Engineer: The starting design is an 84-residue minibinder against a C-type lysozyme inhibitor domain-containing protein from Alphaproteobacteria. How does it sit?

Target sequence: MMRTAAACLALFALAAPAQAQTSFFLGLPISGDADRKLVRYDCEGAESFDVEYVNAAPNFLAFVPYDGQTYLMATVLSGSGARYAAANLVWWNKGTDAELYDLTQGEDAPPILTCSEHIQTP

Starting binder: GELWLYLYFPPFPMPPNSTTKISPDSDEDNVIVTVTDEDDYTGESETYTAVVDKETKEVTWYDEDGNEVEFEEDELPVEVYLAN

Backbone model:
Amino acid sequence: MMRTAAACLALFALAAPAQAQTSFFLGLPISGDADRKLVRYDCEGAESFDVEYVNAAPNFLAFVPYDGQTYLMATVLSGSGARYAAANLVWWNKGTDAELYDLTQGEDAPPILTCSEHIQTP
Amino acid sequence: GELWLYLYFPPFPMPPNSTTKISPDSDEDNVIVTVTDEDDYTGESETYTAVVDKETKEVTWYDEDGNEVEFEEDELPVEVYLAN
């Protein structure tokens, strides 16, 4: 009984993980092959982040973290590379390079992020 | 019915890469699906086979040696389901 007070202090010291639980499932219908892939990006002036791509034709999705939120983006028409859109944002993937655009800044505005795929080494 | 994938997203950004294929060995009784998980860092991969009974909709998983395996709901990055 007297020793339970020390356990309360330990809980305080280790409490952070429980507040960050955001696990979920996404269900997609398929009629053919599908894949999912996590790609890490290094961006100019920003912390690195991971983008999850899901390819389950005709559904092509990207989960793009930005400004404390993760945006579920779907592909849109693109003449080159792949463009994914959600809200006012466009993630444009061009080979190992990618850019994030904010459409509210006008059609000639530069990207708000310029990124390249992180090359992993053992 | 329709074949569905259920993609698991953990609270941290470490899902393995996965490729799902509908096997040509599928027949009138079963939908057969292979799921290959690959760790991009190590290059290691594992393939599991799901056999989906078209009548009961039950899914049985097998490892690469053909042994039946049981998975917890968050052990696979991809699960399969045949809708009614």

Analyst: All structures and binding effects here are computed, not measured. The binder's first strand pairs backbone to backbone with target Phe24 through Ile30, using Leu3, Leu5, Leu7 and Phe9. On its second strand, Ser18 pairs with target Arg36 and Thr20 with target Ala34. Each variant is built on and compared with the incumbent, the best design so far.

Engineer: Which direction does affinity move with Trp4Glu + Tyr8Arg + Lys21Arg?

Analyst: Downward, by prediction. Binder Trp4 originally covers target Gly27 through Pro29, Tyr8 meets target Ser23 and Phe25, and Lys21 meets target Asp33. The variant cannot be placed reliably. Trading aromatic rings for charges may cost nonpolar packing, but no change is isolated.

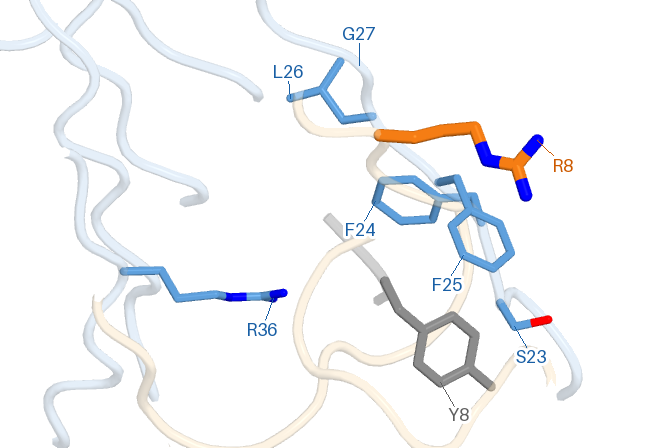
Tyr8Arg is laid onto the earlier pose near target Ser23, Phe25 and Arg36, with the old side chain gray, the new orange and target residues blue. Each close-up shows one of several predicted models, with close polar atoms joined by dashes; the text follows the consensus of the predictions, so the two can differ.

Engineer: Characterise the effect of Met14Glu + Pro15Met + Ile22Trp.

Analyst: Neutral: predicted binding is about the same, so the incumbent stays. Binder positions 14 and 15 only graze target Leu38, before and after. In a shifted pose, position 22 leaves target Ser31 and Gly32 to pair with Ala34, while binder Tyr8 loses its backbone hydrogen bond to target Arg36. Gains and losses may cancel.

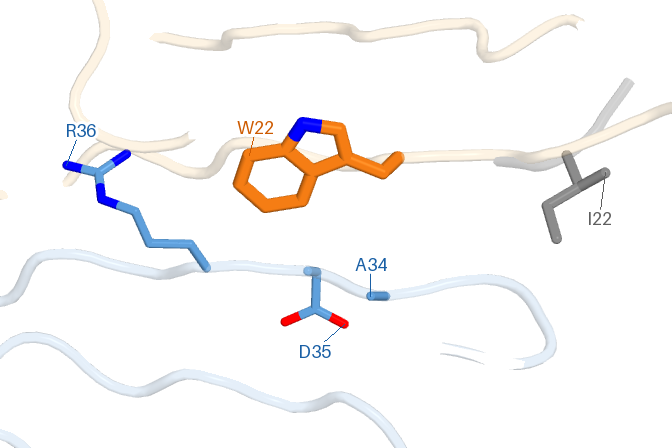
Ile22Trp is shown by target Ala34, Asp35 and Arg36, with the old binder laid onto the new pose.

Engineer: After Lys21Tyr, does the binder bind more or less avidly?

Analyst: Far more avidly, the predictions say, and this becomes the incumbent. The lysine rests on target Asp33, whereas the tyrosine merely brushes Ala34 and Asp35. However, the second strand slides along: binder Ser18, Thr20 and Ile22 now pair with target Leu38, Arg36 and Ala34. This new register, or alignment of partners, probably matters more than the ring's own contacts.

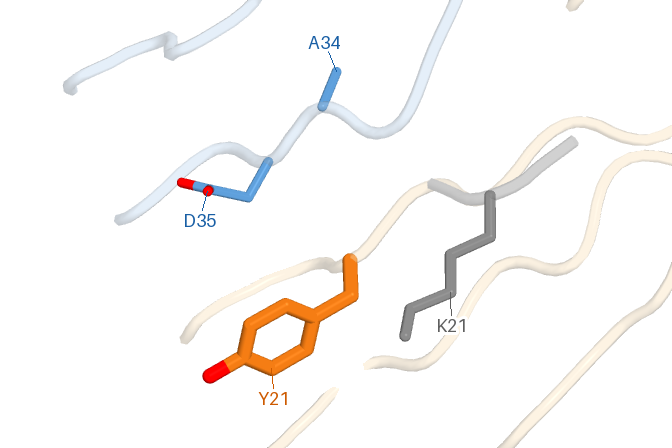
Lys21Tyr is shown by target Ala34 and Asp35, with the old binder laid onto the new pose.

Engineer: Can Leu3Trp + Leu5Phe + Pro11Tyr be regarded as beneficial?

Analyst: No, it is predicted to be highly detrimental. Both binder leucines lie against target Ile30, which their replacements hardly engage. Binder Tyr11 gains target Ser23, but the pose moves and the first strand loses its backbone pairing. The larger rings together may not fit.

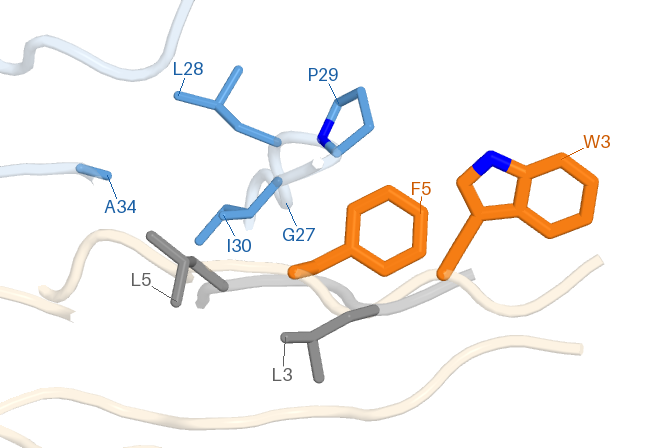
Leu5Phe and Leu3Trp appear with target Gly27 through Ile30 and Ala34.

Engineer: Would Tyr8Asp + Pro11Arg + Pro16Ser hurt how the binder sticks?

Analyst: Yes, it's predicted to hurt badly. In the incumbent, Tyr8 meets target Phe25, Pro16 meets target Arg40, and Pro11 has no settled partner. No dependable pose emerges for the variant, so lost ring packing is only a possible cause.

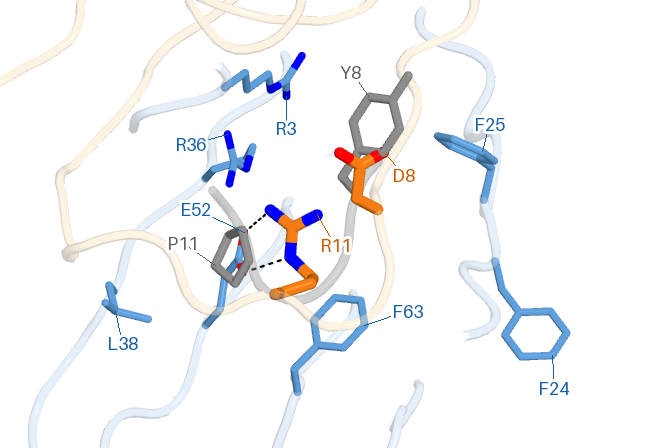
Tyr8Asp and Pro11Arg appear with target residues including Phe25, Arg36, Glu52 and Phe63.

Engineer: Which way does affinity go with Pro11Glu + Asn17Glu + Thr19Asp?

Analyst: Sharply downward, as modelled. Binder Asn17 hydrogen-bonds to the backbone of target Leu38, Arg40 and His118, while Pro11 and Thr19 make little contact. The variant's placement is uncertain, but adding acids does not appear to pay, despite the target's basic Arg36, Lys37 and Arg40.

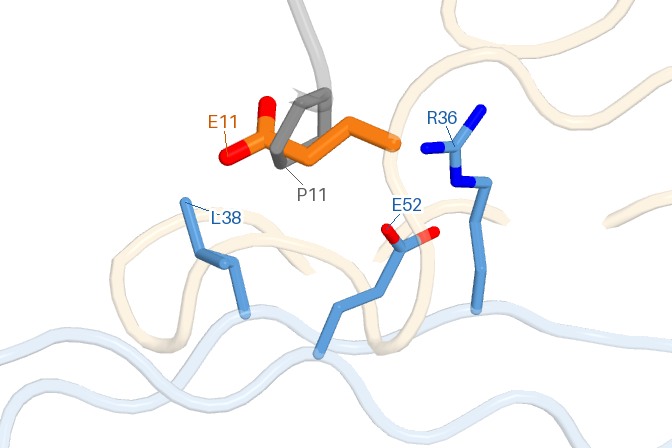
Pro11Glu is laid onto the earlier pose near target Arg36, Leu38 and Glu52.

Engineer: How would you characterise Pro16Glu?

Analyst: Very unfavourable: predicted binding suffers greatly. The proline lies against target Arg40; the glutamate forms no salt bridge there and just skims target Leu38. Binder Ser18 slips back to target Arg36, suggesting that the rigid proline helps hold the newer register.

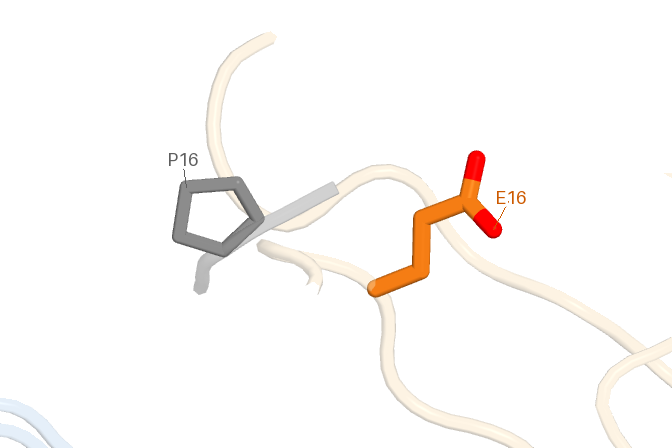
Pro16Glu is shown with the old binder laid onto the new pose and no target residue close enough to draw.

Engineer: Is binding more or less avid after Tyr6Lys?

Analyst: Much less avid, by prediction. Either side chain contacts target Phe25, yet the binder's second strand returns to its starting register. That may account for the loss, though the local contacts don't explain the slip.

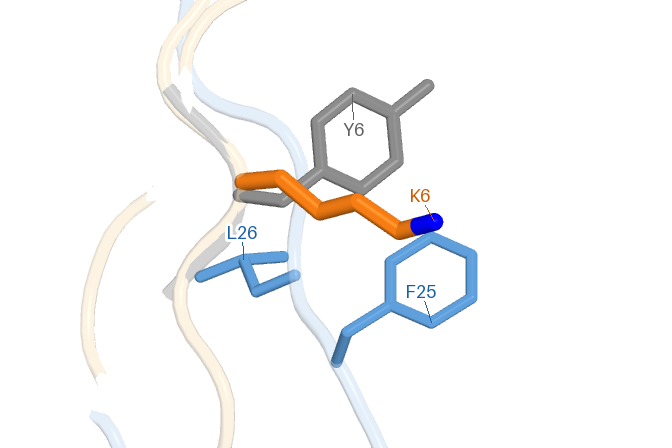
Tyr6Lys appears beside target Phe25 and Leu26.

Engineer: Does Tyr6Lys + Tyr8Pro + Ser23Lys benefit engagement of the target?

Analyst: Yes, it is predicted to be beneficial, and all three changes carry forward. Binder Lys6 and Pro8 keep contact with target Phe25. Lys23 forms a salt bridge with target Asp33, which the serine scarcely reaches. That bridge may secure the register, but its effect cannot be separated from Tyr8Pro. A change that is harmful alone, like Tyr6Lys, can evidently be tolerated in company.

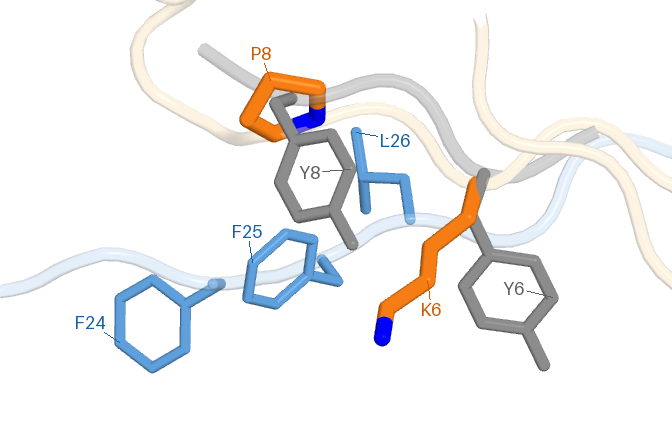
Tyr8Pro and Tyr6Lys appear with target Phe24, Phe25 and Leu26.

Engineer: Would Ser26Glu hurt binding?

Analyst: No, no real effect is predicted. Neither side chain makes lasting contact with the target, and the incumbent keeps its serine.

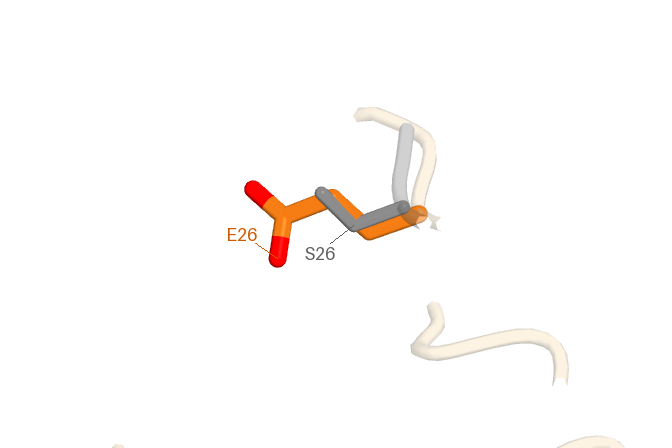
Ser26Glu is shown with no target residue near enough to draw.

Engineer: Where does affinity move with Leu5Phe + Pro8Val + Tyr81Leu?

Analyst: Far downward, in the predictions. Binder Phe5 keeps target Ile30 and adds packing against Leu28, Arg36 and Val54. But binder Val8 nearly lets go of target Phe25, Pro77 loses its hydrogen bond to target Arg36, and position 81 stays marginal. More contacts need not mean a better fit, though blame cannot be assigned to one change.

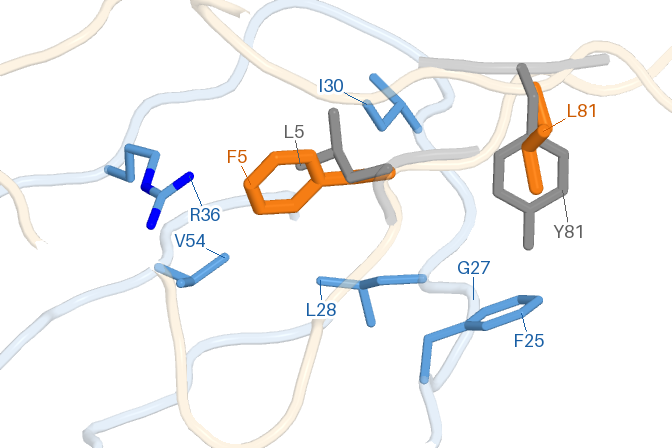
Leu5Phe and Tyr81Leu appear with target residues including Phe25, Leu28, Ile30 and Val54.

Engineer: Characterise the effect of Leu3Tyr + Met14Asn + Pro16Val.

Analyst: Strongly unfavourable for predicted binding. Binder positions 3 and 16 retain target Ile30 and Arg40 respectively, but Asn14 gives up most of methionine's packing against target Arg36 and Leu38. Losing that long nonpolar side chain, or proline's rigidity, could contribute.

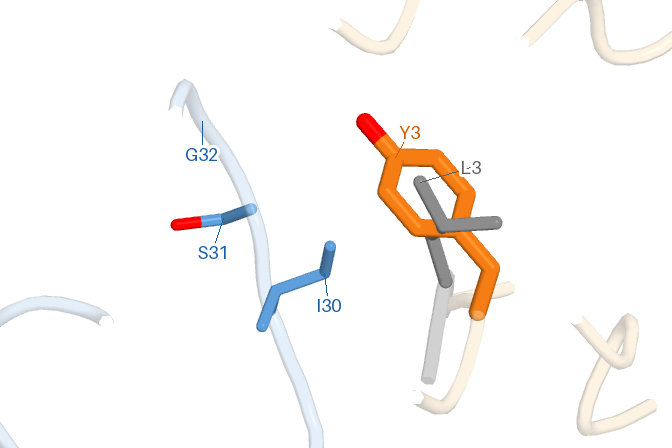
Leu3Tyr appears beside target Ile30, Ser31 and Gly32.

Engineer: After Leu5His, does the binder hold on more or less avidly?

Analyst: Far less avidly, as computed. Histidine keeps the backbone pairing with target Leu28 and the contact with Ile30, but the pose changes. Binder Pro8 leaves target Phe25, and Phe9 leaves target Thr70 and Leu72. A polar ring probably suits this greasy patch poorly.

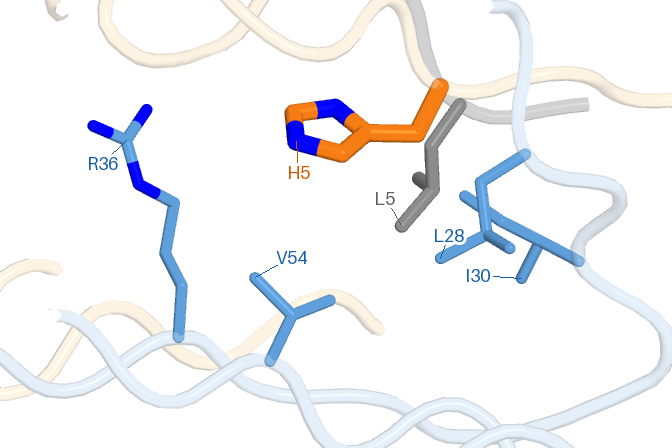
Leu5His appears among target Leu28, Ile30, Arg36 and Val54.

Engineer: Can Leu3Ala + Asn17Tyr + Asp40Tyr be called beneficial?

Analyst: No, it is expected to be detrimental. Binder Tyr17 adds contacts with target Arg40 and His118. However, Ala3 keeps only the backbone bond to target Ile30, and Tyr40 forfeits aspartate's salt bridge with target Lys37. Those losses seem to outweigh the gain.

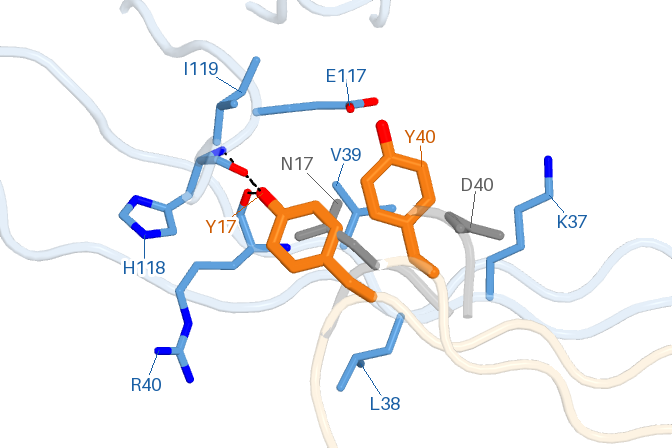
Asn17Tyr and Asp40Tyr appear with target residues including Lys37, Leu38, Arg40 and His118.

Engineer: Would Leu7His + Ile22Val + Tyr41Trp hurt the binder's grip?

Analyst: Yes, it's predicted to hurt. Binder His7 trades leucine's packing against target Leu28 and Val54 for contact with Phe63 and a hydrogen bond to Glu52. Binder Trp41 packs more widely but loses tyrosine's hydrogen bonds to the backbone of target His118 and Gln120. Either trade could be costly; binder Val22 preserves the contacts with target Ala34.

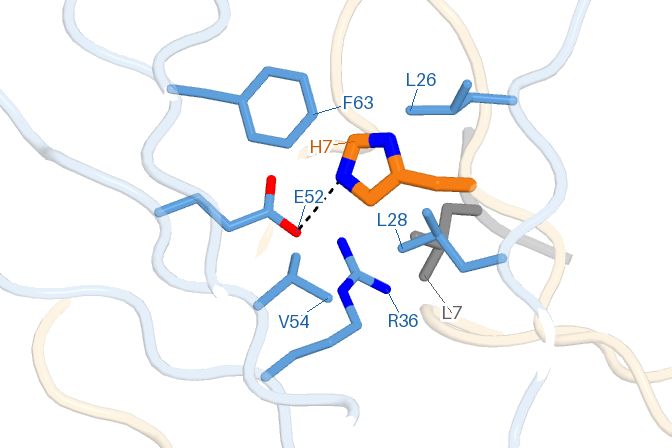
Leu7His appears with target residues including Leu28, Glu52, Val54 and Phe63.

Engineer: Which direction does affinity take with Pro8Lys + Pro13Gly + Tyr21Thr?

Analyst: Upward, by prediction, making this the incumbent. The changed positions' contacts don't explain it: Lys8 still meets target Phe25, Gly13 stays unengaged, and Thr21 only brushes target Ala34 and Asp35. Elsewhere, binder Phe9 exchanges packing against target Phe24 and Leu72 for Glu52 and Pro65, and Pro11 reaches target Leu38. Removing the prolines may let the loop settle differently.

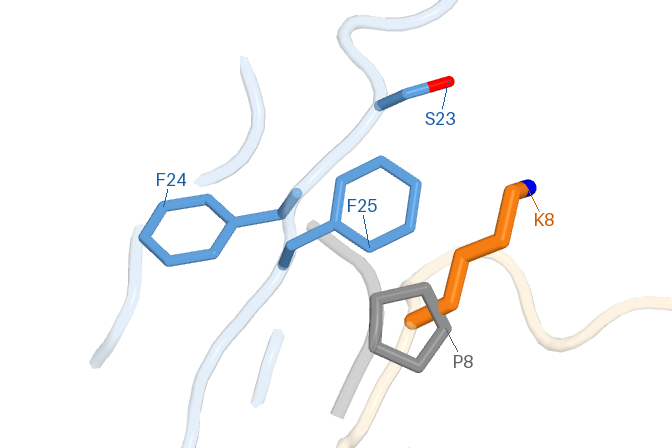
Pro8Lys appears beside target Ser23, Phe24 and Phe25.

Engineer: Which design is best overall?

Analyst: This incumbent, which differs from the start by Tyr6Lys + Tyr8Lys + Pro13Gly + Lys21Thr + Ser23Lys. It is predicted to bind far better than the starting design, with a confidently modelled interface.

Final binder: GELWLKLKFPPFGMPPNSTTTIKPDSDEDNVIVTVTDEDDYTGESETYTAVVDKETKEVTWYDEDGNEVEFEEDELPVEVYLAN

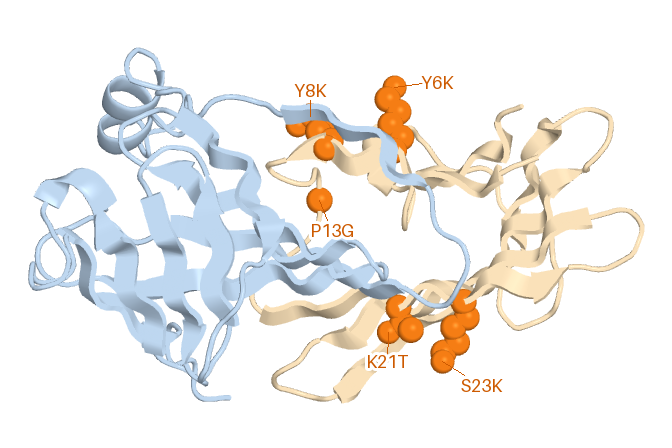
The final complex shows the target in pale blue and the binder in pale orange, with side chains that differ from the start as orange spheres.

Engineer: What does this target want from a binder?

Analyst: The predictions favor backbone pairing along two strands. On the binder's first, they favor leucines at 3, 5 and 7 against target Leu26, Leu28, Ile30 and Val54, with Trp4 over target Gly27 through Pro29 and Phe9 by target Phe63. On the second, they favor Ser18, Thr20 and Ile22 paired with target Leu38, Arg36 and Ala34, and a strand-friendly tyrosine or threonine at binder position 21.

Around that core, the favored designs keep rigid Pro16 against target Arg40, nonpolar Met14 against target Leu38, and Tyr41 hydrogen-bonded to target His118. Their salt bridges join binder Lys23 to target Asp33 and binder Asp40 to target Lys37.

The predictions argue directly against histidine at binder position 5, glutamate at 16, and Tyr6Lys unaccompanied. Aromatics at 3 or 5, alanine at 3, histidine at 7, and acids at 8, 11, 17 or 19 also look unpromising, although that evidence comes only from combined changes.